Target, a head decoration protein from Fusobacterium: MNLVKNVATYDTKVLKISGPLGKNFTLKSGEKTIQAGQLLSYDKETGKLVKYAKDTKLAFTIALEDADATSGDVPVLVAVPGTVFNSAEVKGADLESDFNVVKELWENGIILEEVK

Starting binder, a 76-residue minibinder: SIEEEFEEFLEKVKEDAEKLYEEAKKAGNKEAMKVIIKFYKNRELFKYSGEPTEENFEKLKKLYEKTVEEYKKLMS

In silico complex, binder last:
């Protein structure tokens, strides 16, 4: 077995396919733990991120790392425009059936792709 | 101008796609709904809609025409 074969067979469950390094935002105190791939909304009143909630919040970006805001605001690295994600690894919404989320992410320059 | 035609087409596509999605939803046709969602889950859409060139405009038109054709087959 060689390194090329290992690379060719490894994990198709990668979250970020390509794009810039990302940018830090503040995850709002009380959002508890999130994992990389969590869909996030922008809270205009505080300028902080919260978890996306269907029908009440707009999809804004996707977390690139885990974070824990249980005990206070914390920085979290998130996607910027031009970032391409494996649609199947995004968390917090059903991207197979939620037209509005997919459209909202596209409008923000967040690209979703089905990995094959 | 090509830029104006491109922008008008893109806005029309957004409006039409939403109408097609809602029609499929009312019909309970999940496969047709998925076709419209998949149009937005596409690196090519982002690529073609980013710069208003004649080449990108033609590719965007083709992408949308293919989407509508598939949708119509599922809704028929």
């Amino acid at each position: 077995m060689n390194l090329v074969k290992n690379v060719a067979t490894y994990d198709t469950k990668v979250l970020k396919i390509s794009g810039p390094l990302g940018k830090n935002f503040t995850l709002k105190s009380g959002e508890k733990t999130i994992q990389a791939g969590q869909l996030l909304s922008y809270d205009k009143e505080t300028g902080k991120l919260v978890k996306y909630a269907k029908d009440t919040k707009l999809a804004f970006t996707i977390a690139l790392e885990d974070a824990d805001a249980t005990s206070g605001d914390v920085p979290v690295l998130v996607a910027v425009p031009g970032t391409v994600f494996n649609s199947a690894e995004v968390k917090g919404a059903d991207l197979e059936s939620d037209f509005n989320v997919v459209k909202e992410l596209w409008e923000n320059g967040i690209i979703l792709e089905e990995v094959k | 101008s090509i830029e104006e035609e491109f922008e008008e087409f893109l806005e029309k596509v957004k409006e039409d796609a939403e109408k097609l999605y809602e029609e499929a939803k009312k019909a309970g046709n999940k496969e047709a709904m998925k076709v419209i969602i998949k149009f937005y889950k596409n690196r090519e859409l982002f690529k073609y809609s980013g710069e208003p060139t004649e080449e990108n405009f033609e590719k965007l038109k083709k992408l949308y025409e293919k989407t509508v054709e598939e949708y119509k087959k599922l809704m028929s």

The binder's first two helices face a target helix bearing F99, V102, K103 and W106, flanked by the loop around S97 and by strand residues V84 and I111 to E113. All structures and binding effects here are computed predictions, not measurements. Each mutant is compared with the reference, the best design so far.

## Position 42

Q: Would N42L hurt the binder's grip on the target?

A: Yes, predicted binding is far weaker. Binder N42, on helix 2, only grazes target L112, and the mutant has no reliable bound arrangement. Leucine may be awkward here, but that faint contact does not explain the loss.

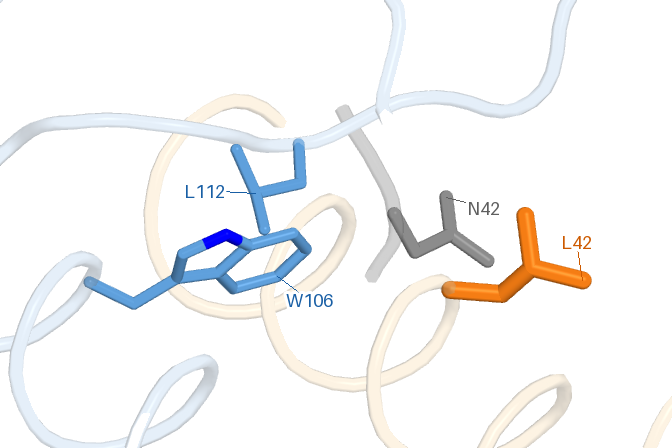
N42L near target W106 and L112, with the old side chain gray, the new one orange and target residues blue. In every panel, a dashed line is a polar contact in that particular model; a bond that most other predictions lack is treated as absent in the text.

## Position 18

Q: Would E18R be preferred over the reference?

A: No, predicted binding is about equal. Both side chains rest against target F99 from helix 1, suggesting that their carbon stems matter more than their charge.

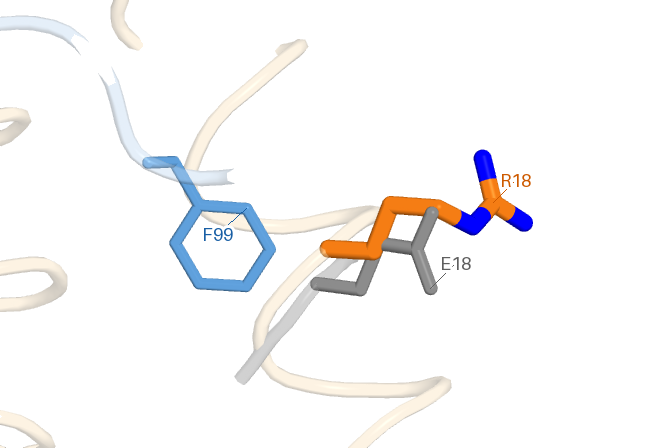
E18R beside target F99.

## Positions 21, 37 and 42

Q: Is Y21K+I37V+N42I better, worse or the same?

A: Far worse, as modelled. In the reference, binder Y21 hydrogen-bonds to the target's S97 backbone and leans on F99, while I37 touches S97, F99 and V102. The mutant cannot be placed reliably, and no single replacement can be blamed.

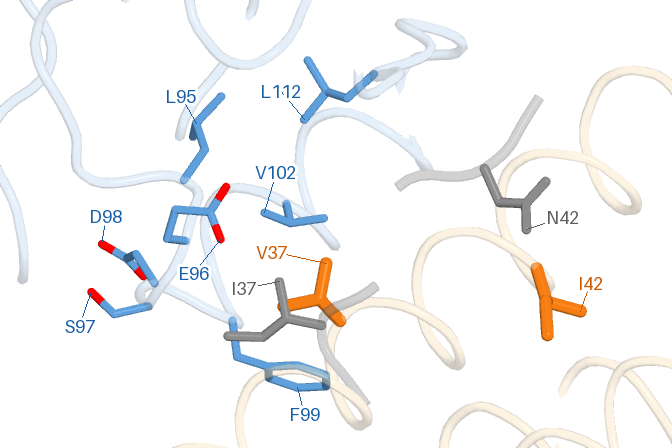
I37V and N42I, laid onto the earlier pose, near target S97, F99, V102 and L112.

## Position 36

Q: What does I36V do to binding strength?

A: Predicted strength is essentially unaffected. The shorter valine on helix 2 still reaches target F99, so isoleucine's extra carbon seems dispensable.

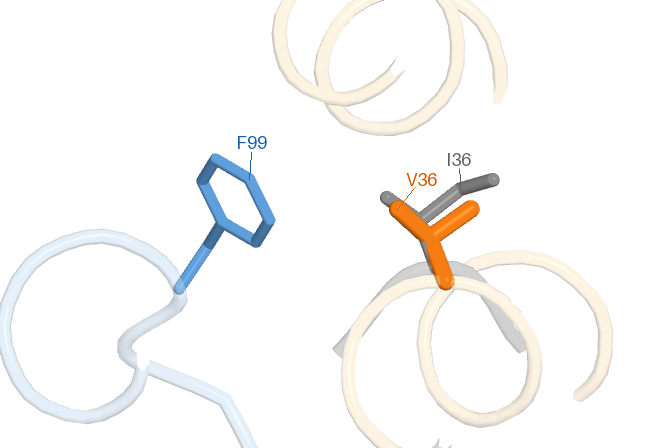
I36V beside target F99.

## Position 37

Q: Would I37A loosen the binder's hold?

A: Yes, sharply, in the prediction. Alanine is probably too small to fill isoleucine's space against target S97, F99 and V102, and no dependable complex emerges.

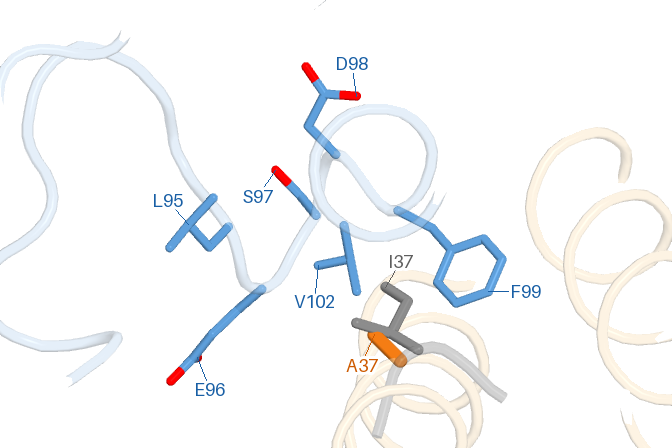
I37A facing target S97, F99 and V102.

## Positions 37, 40 and 45

Q: Would I37E+Y40H+L45N be favored over the reference?

A: No, the reference is expected to bind far better. Binder I37 and Y40 cover target F99 and V102, and Y40 and L45 touch W106. Polar replacements plausibly suit this greasy surface poorly, and the mutant's placement is uncertain.

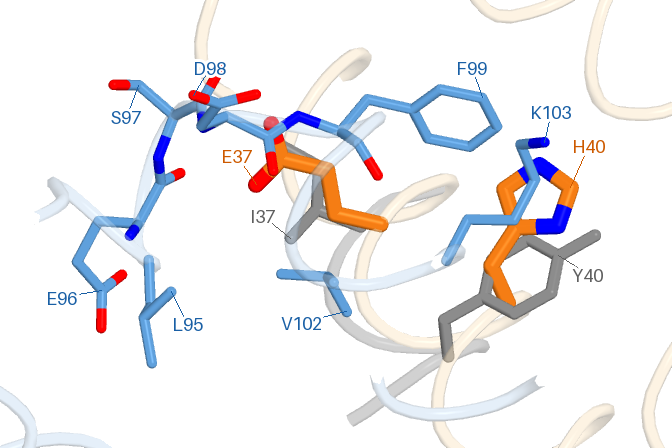
I37E and Y40H, laid onto the earlier pose, near target F99, V102 and K103.

## Positions 14, 21 and 40

Q: How does K14Q+Y21Q+Y40K compare with the reference?

A: Predicted binding is much worse. Binder K14 lies against target W106, and both tyrosines against F99. Losing the aromatic rings may be why no clear binding mode remains, though their share cannot be separated.

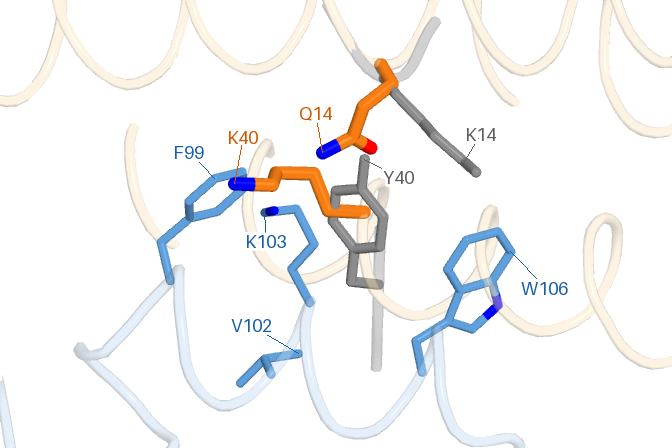
Y40K and K14Q, laid onto the earlier pose, near target F99, V102, K103 and W106.

## Positions 21, 43 and 45

Q: What is the impact of Y21H+R43E+L45V?

A: Computed binding strength falls steeply, with no trustworthy complex. Binder R43 forms a salt bridge with target E113, which glutamate would repel. The side chains meeting target F99 (Y21) and W106 (L45) also shrink, so the cause may be shared.

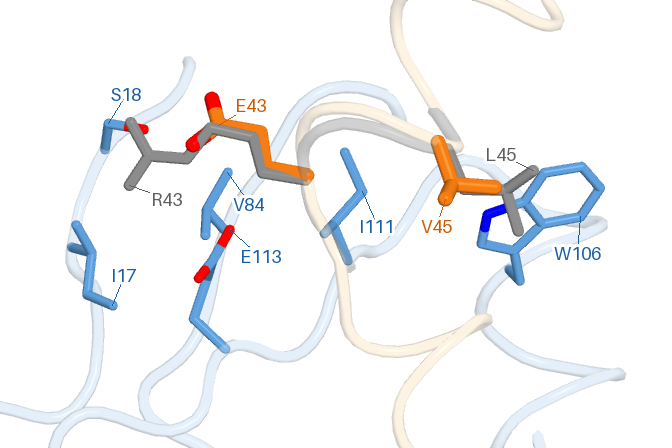
R43E and L45V near target V84, W106, I111 and E113.

## Positions 10, 37 and 49

Q: Would L10W+I37H+S49K hurt the binder's grip?

A: Yes, a large loss is predicted, and the docking becomes uncertain. Binder L10 touches target W106 and S49 skims it, so larger residues could crowd it. Histidine also puts a polar ring where I37 meets target F99 and V102.

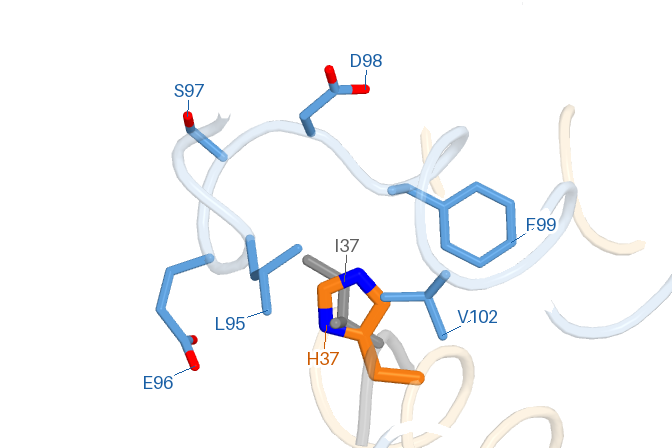
I37H facing target S97, F99 and V102.

## Positions 17, 40 and 41

Q: Would A17Q+Y40D+K41F be preferred for engaging the target?

A: No, predicted binding is worse, without a reliable fit. Binder A17 only brushes target F99, but Y40 spans F99 to W106. Binder K41 hydrogen-bonds to target S87 and the L95 backbone and pairs with E114. Aspartate cannot mimic the ring, nor phenylalanine those polar bonds, and either could matter.

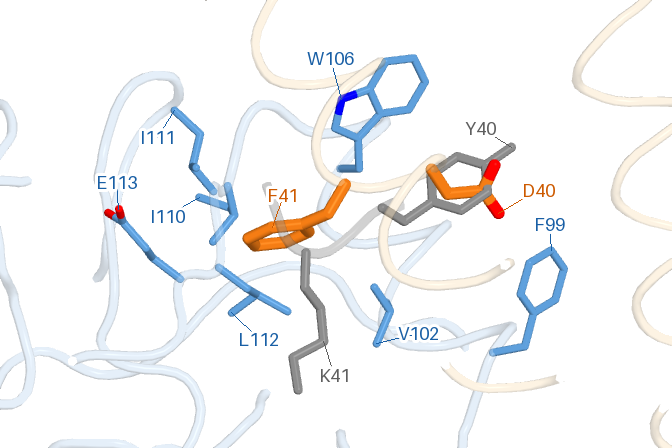
K41F and Y40D, laid onto the earlier pose, near target F99, V102, W106 and L112.

## Positions 41, 42 and 44

Q: Is K41I+N42A+E44N better, worse or the same?

A: Far better by prediction, and it becomes the reference. Binder I41 gives up lysine's polar bonds but stays against target V102 and L112, natural partners for a hydrophobic side chain. A42 has no lasting contact, while N44 reaches target W106, as E44 did not.

The binder also shifts. Its M33 meets target S97 and its K34 forms a salt bridge with E96, while K14 leaves W106, I36 leaves F99 and I37 leaves V102. The credit belongs to the replacements together.

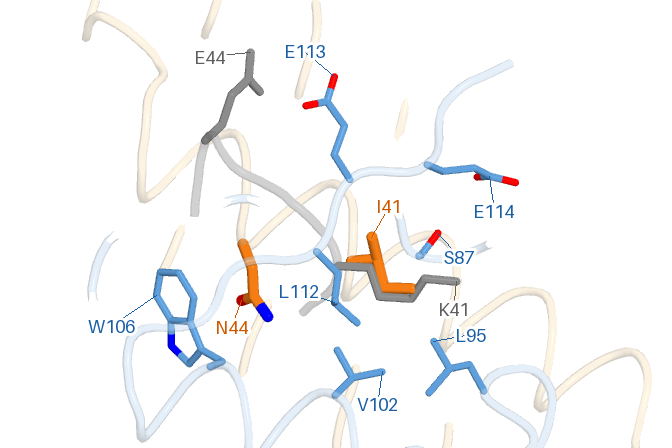
K41I and E44N near target V102, W106, L112 and E114.

## Positions 30, 41 and 48

Q: What does K30E+I41V+Y48W do to binding strength?

A: It drops greatly in the model, leaving no convincing complex. Binder K30 sits near target E96, which could repel glutamate. Valine offers target V102 and L112 less surface, and tryptophan lacks the hydroxyl of Y48, which hydrogen-bonds to the target's G82 backbone. Any of these may contribute.

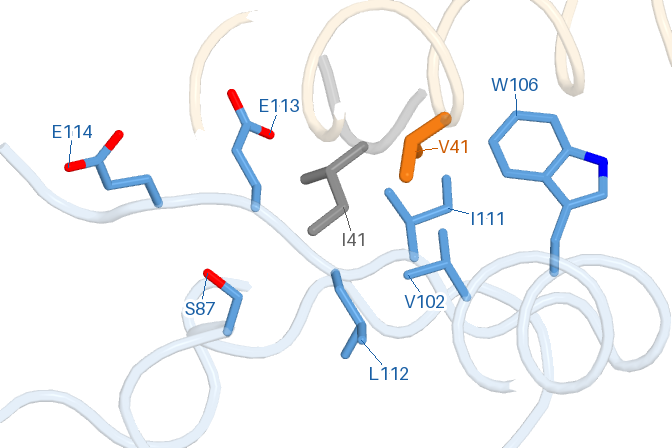
I41V near target V102 and L112.

## Position 48

Q: Would Y48A weaken the binder's hold?

A: No, predicted binding holds about steady. Alanine, on helix 2, loses the bond to target G82 and the contact with V84 but still touches W106 and I111. The ring and its hydrogen bond appear optional.

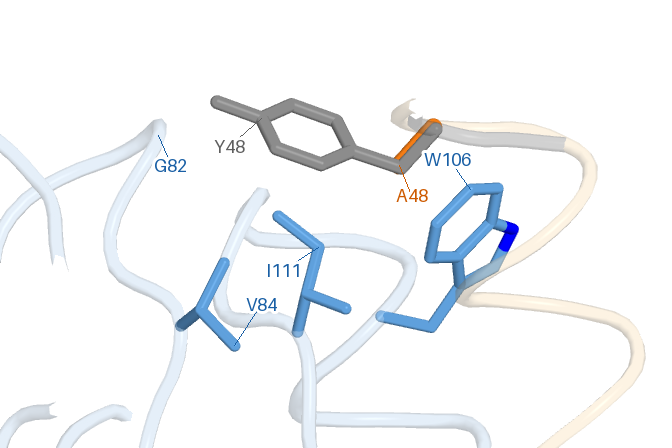
Y48A near target G82, V84, W106 and I111.

## Position 37

Q: Would I37N be favored over the reference?

A: No, the reference is predicted to bind far better. Binder I37 now nestles along target L95 to F99. Asparagine leaves no dependable fit, perhaps because burying its amide is costly.

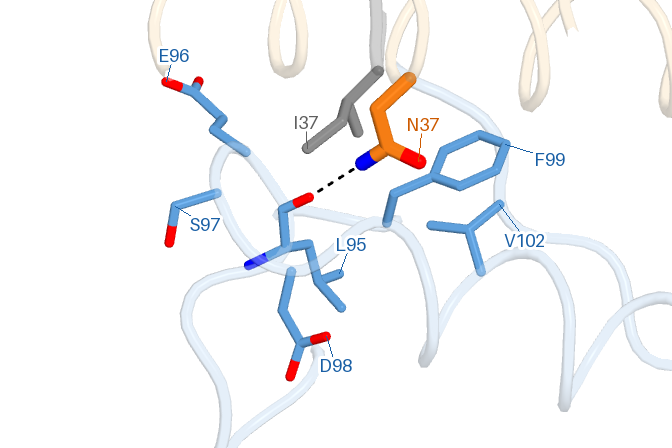
I37N against target L95 to F99.

## Position 37

Q: How does I37V alone compare with the reference?

A: Modelled binding is better, and this mutant becomes the reference. Valine keeps target E96, S97 and F99 while releasing L95 and D98. Binder Y21 and K30 now lie against target S97 as M33 withdraws, and K30 forms a salt bridge with D94. A slightly smaller, still hydrophobic residue may let the loop settle closer.

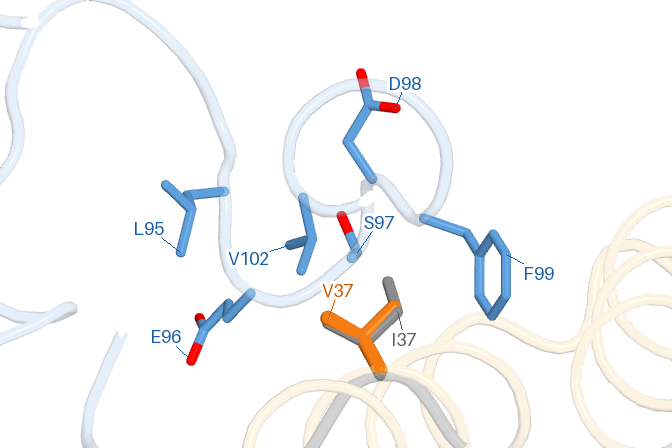
I37V against target E96, S97 and F99.

## Position 21

Q: What is the impact of Y21E?

A: Predicted strength decreases sharply, and placement becomes unreliable. Binder Y21 hydrogen-bonds to the target's S97 backbone and rests on S97 and F99. Glutamate probably cannot do both jobs, and it brings negative charge to an acidic loop.

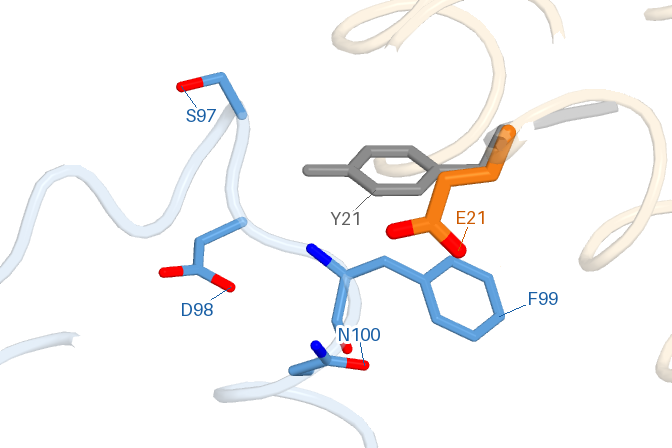
Y21E, laid onto the earlier pose, near target S97, D98 and F99.

## Positions 40, 43 and 48

Q: Would Y40D+R43F+Y48T hurt the binder's grip?

A: Yes, severely in the model, with no clear docking. Binder R43 now only grazes target W106, and position 48 tolerated alanine. Losing Y40's cover of target F99, V102 and K103 is therefore the likeliest cause, though it is not isolated.

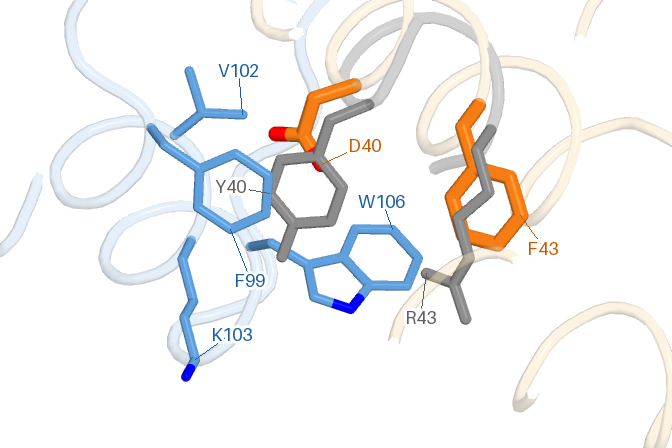
Y40D and R43F, laid onto the earlier pose, near target F99, V102, K103 and W106.

## Positions 30, 37 and 40

Q: Would K30L+V37I+Y40W be preferred over the reference?

A: No, expected binding is far worse, with no credible fit. Leucine cannot keep K30's salt bridge to target D94, and tryptophan may crowd target F99, V102 and K103. Isoleucine at binder position 37 docked well before, so it is unlikely to be the whole cause.

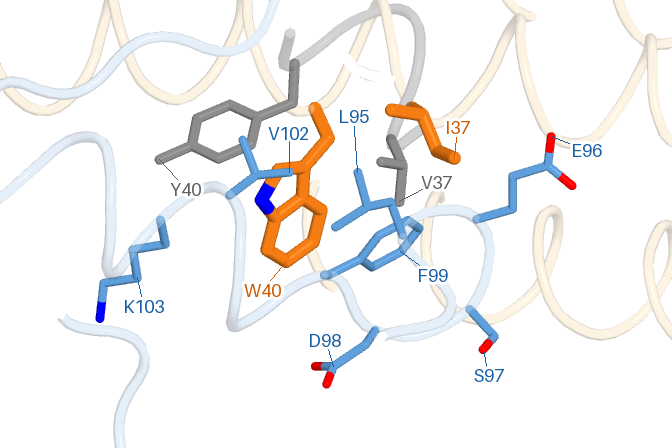
V37I and Y40W near target S97, F99, V102 and K103.

## What this target wants

The best design carries I37V+K41I+N42A+E44N and is predicted to bind far better than the start, with a confidently modelled interface: SIEEEFEEFLEKVKEDAEKLYEEAKKAGNKEAMKVIVKFYIARNLFKYSGEPTEENFEKLKKLYEKTVEEYKKLMS

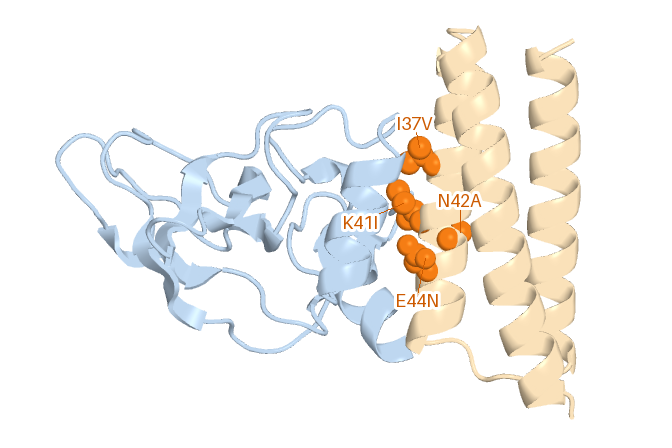
The final complex, target pale blue and binder pale orange, with side chains that differ from the start as orange spheres.

The predictions favor a compact hydrophobic center. Binder position 37 does best with valine against target S97 and F99, and Y21 supplies an aromatic ring and a hydrogen bond to the target backbone. Y40 covers target F99, V102 and K103, although it is never replaced alone. I41 against target V102 and L112, a small A42, and N44 against target W106 are favored as a set.

At the rim, binder K30, K34 and K38 complement target D94, E96 and E114, though none is tested singly. Binder positions 18, 36 and 48 tolerate the single replacements tried.

The predictions argue against alanine or polar residues at binder position 37, glutamate at 21 and leucine at 42. Less directly, they also discourage replacing Y40.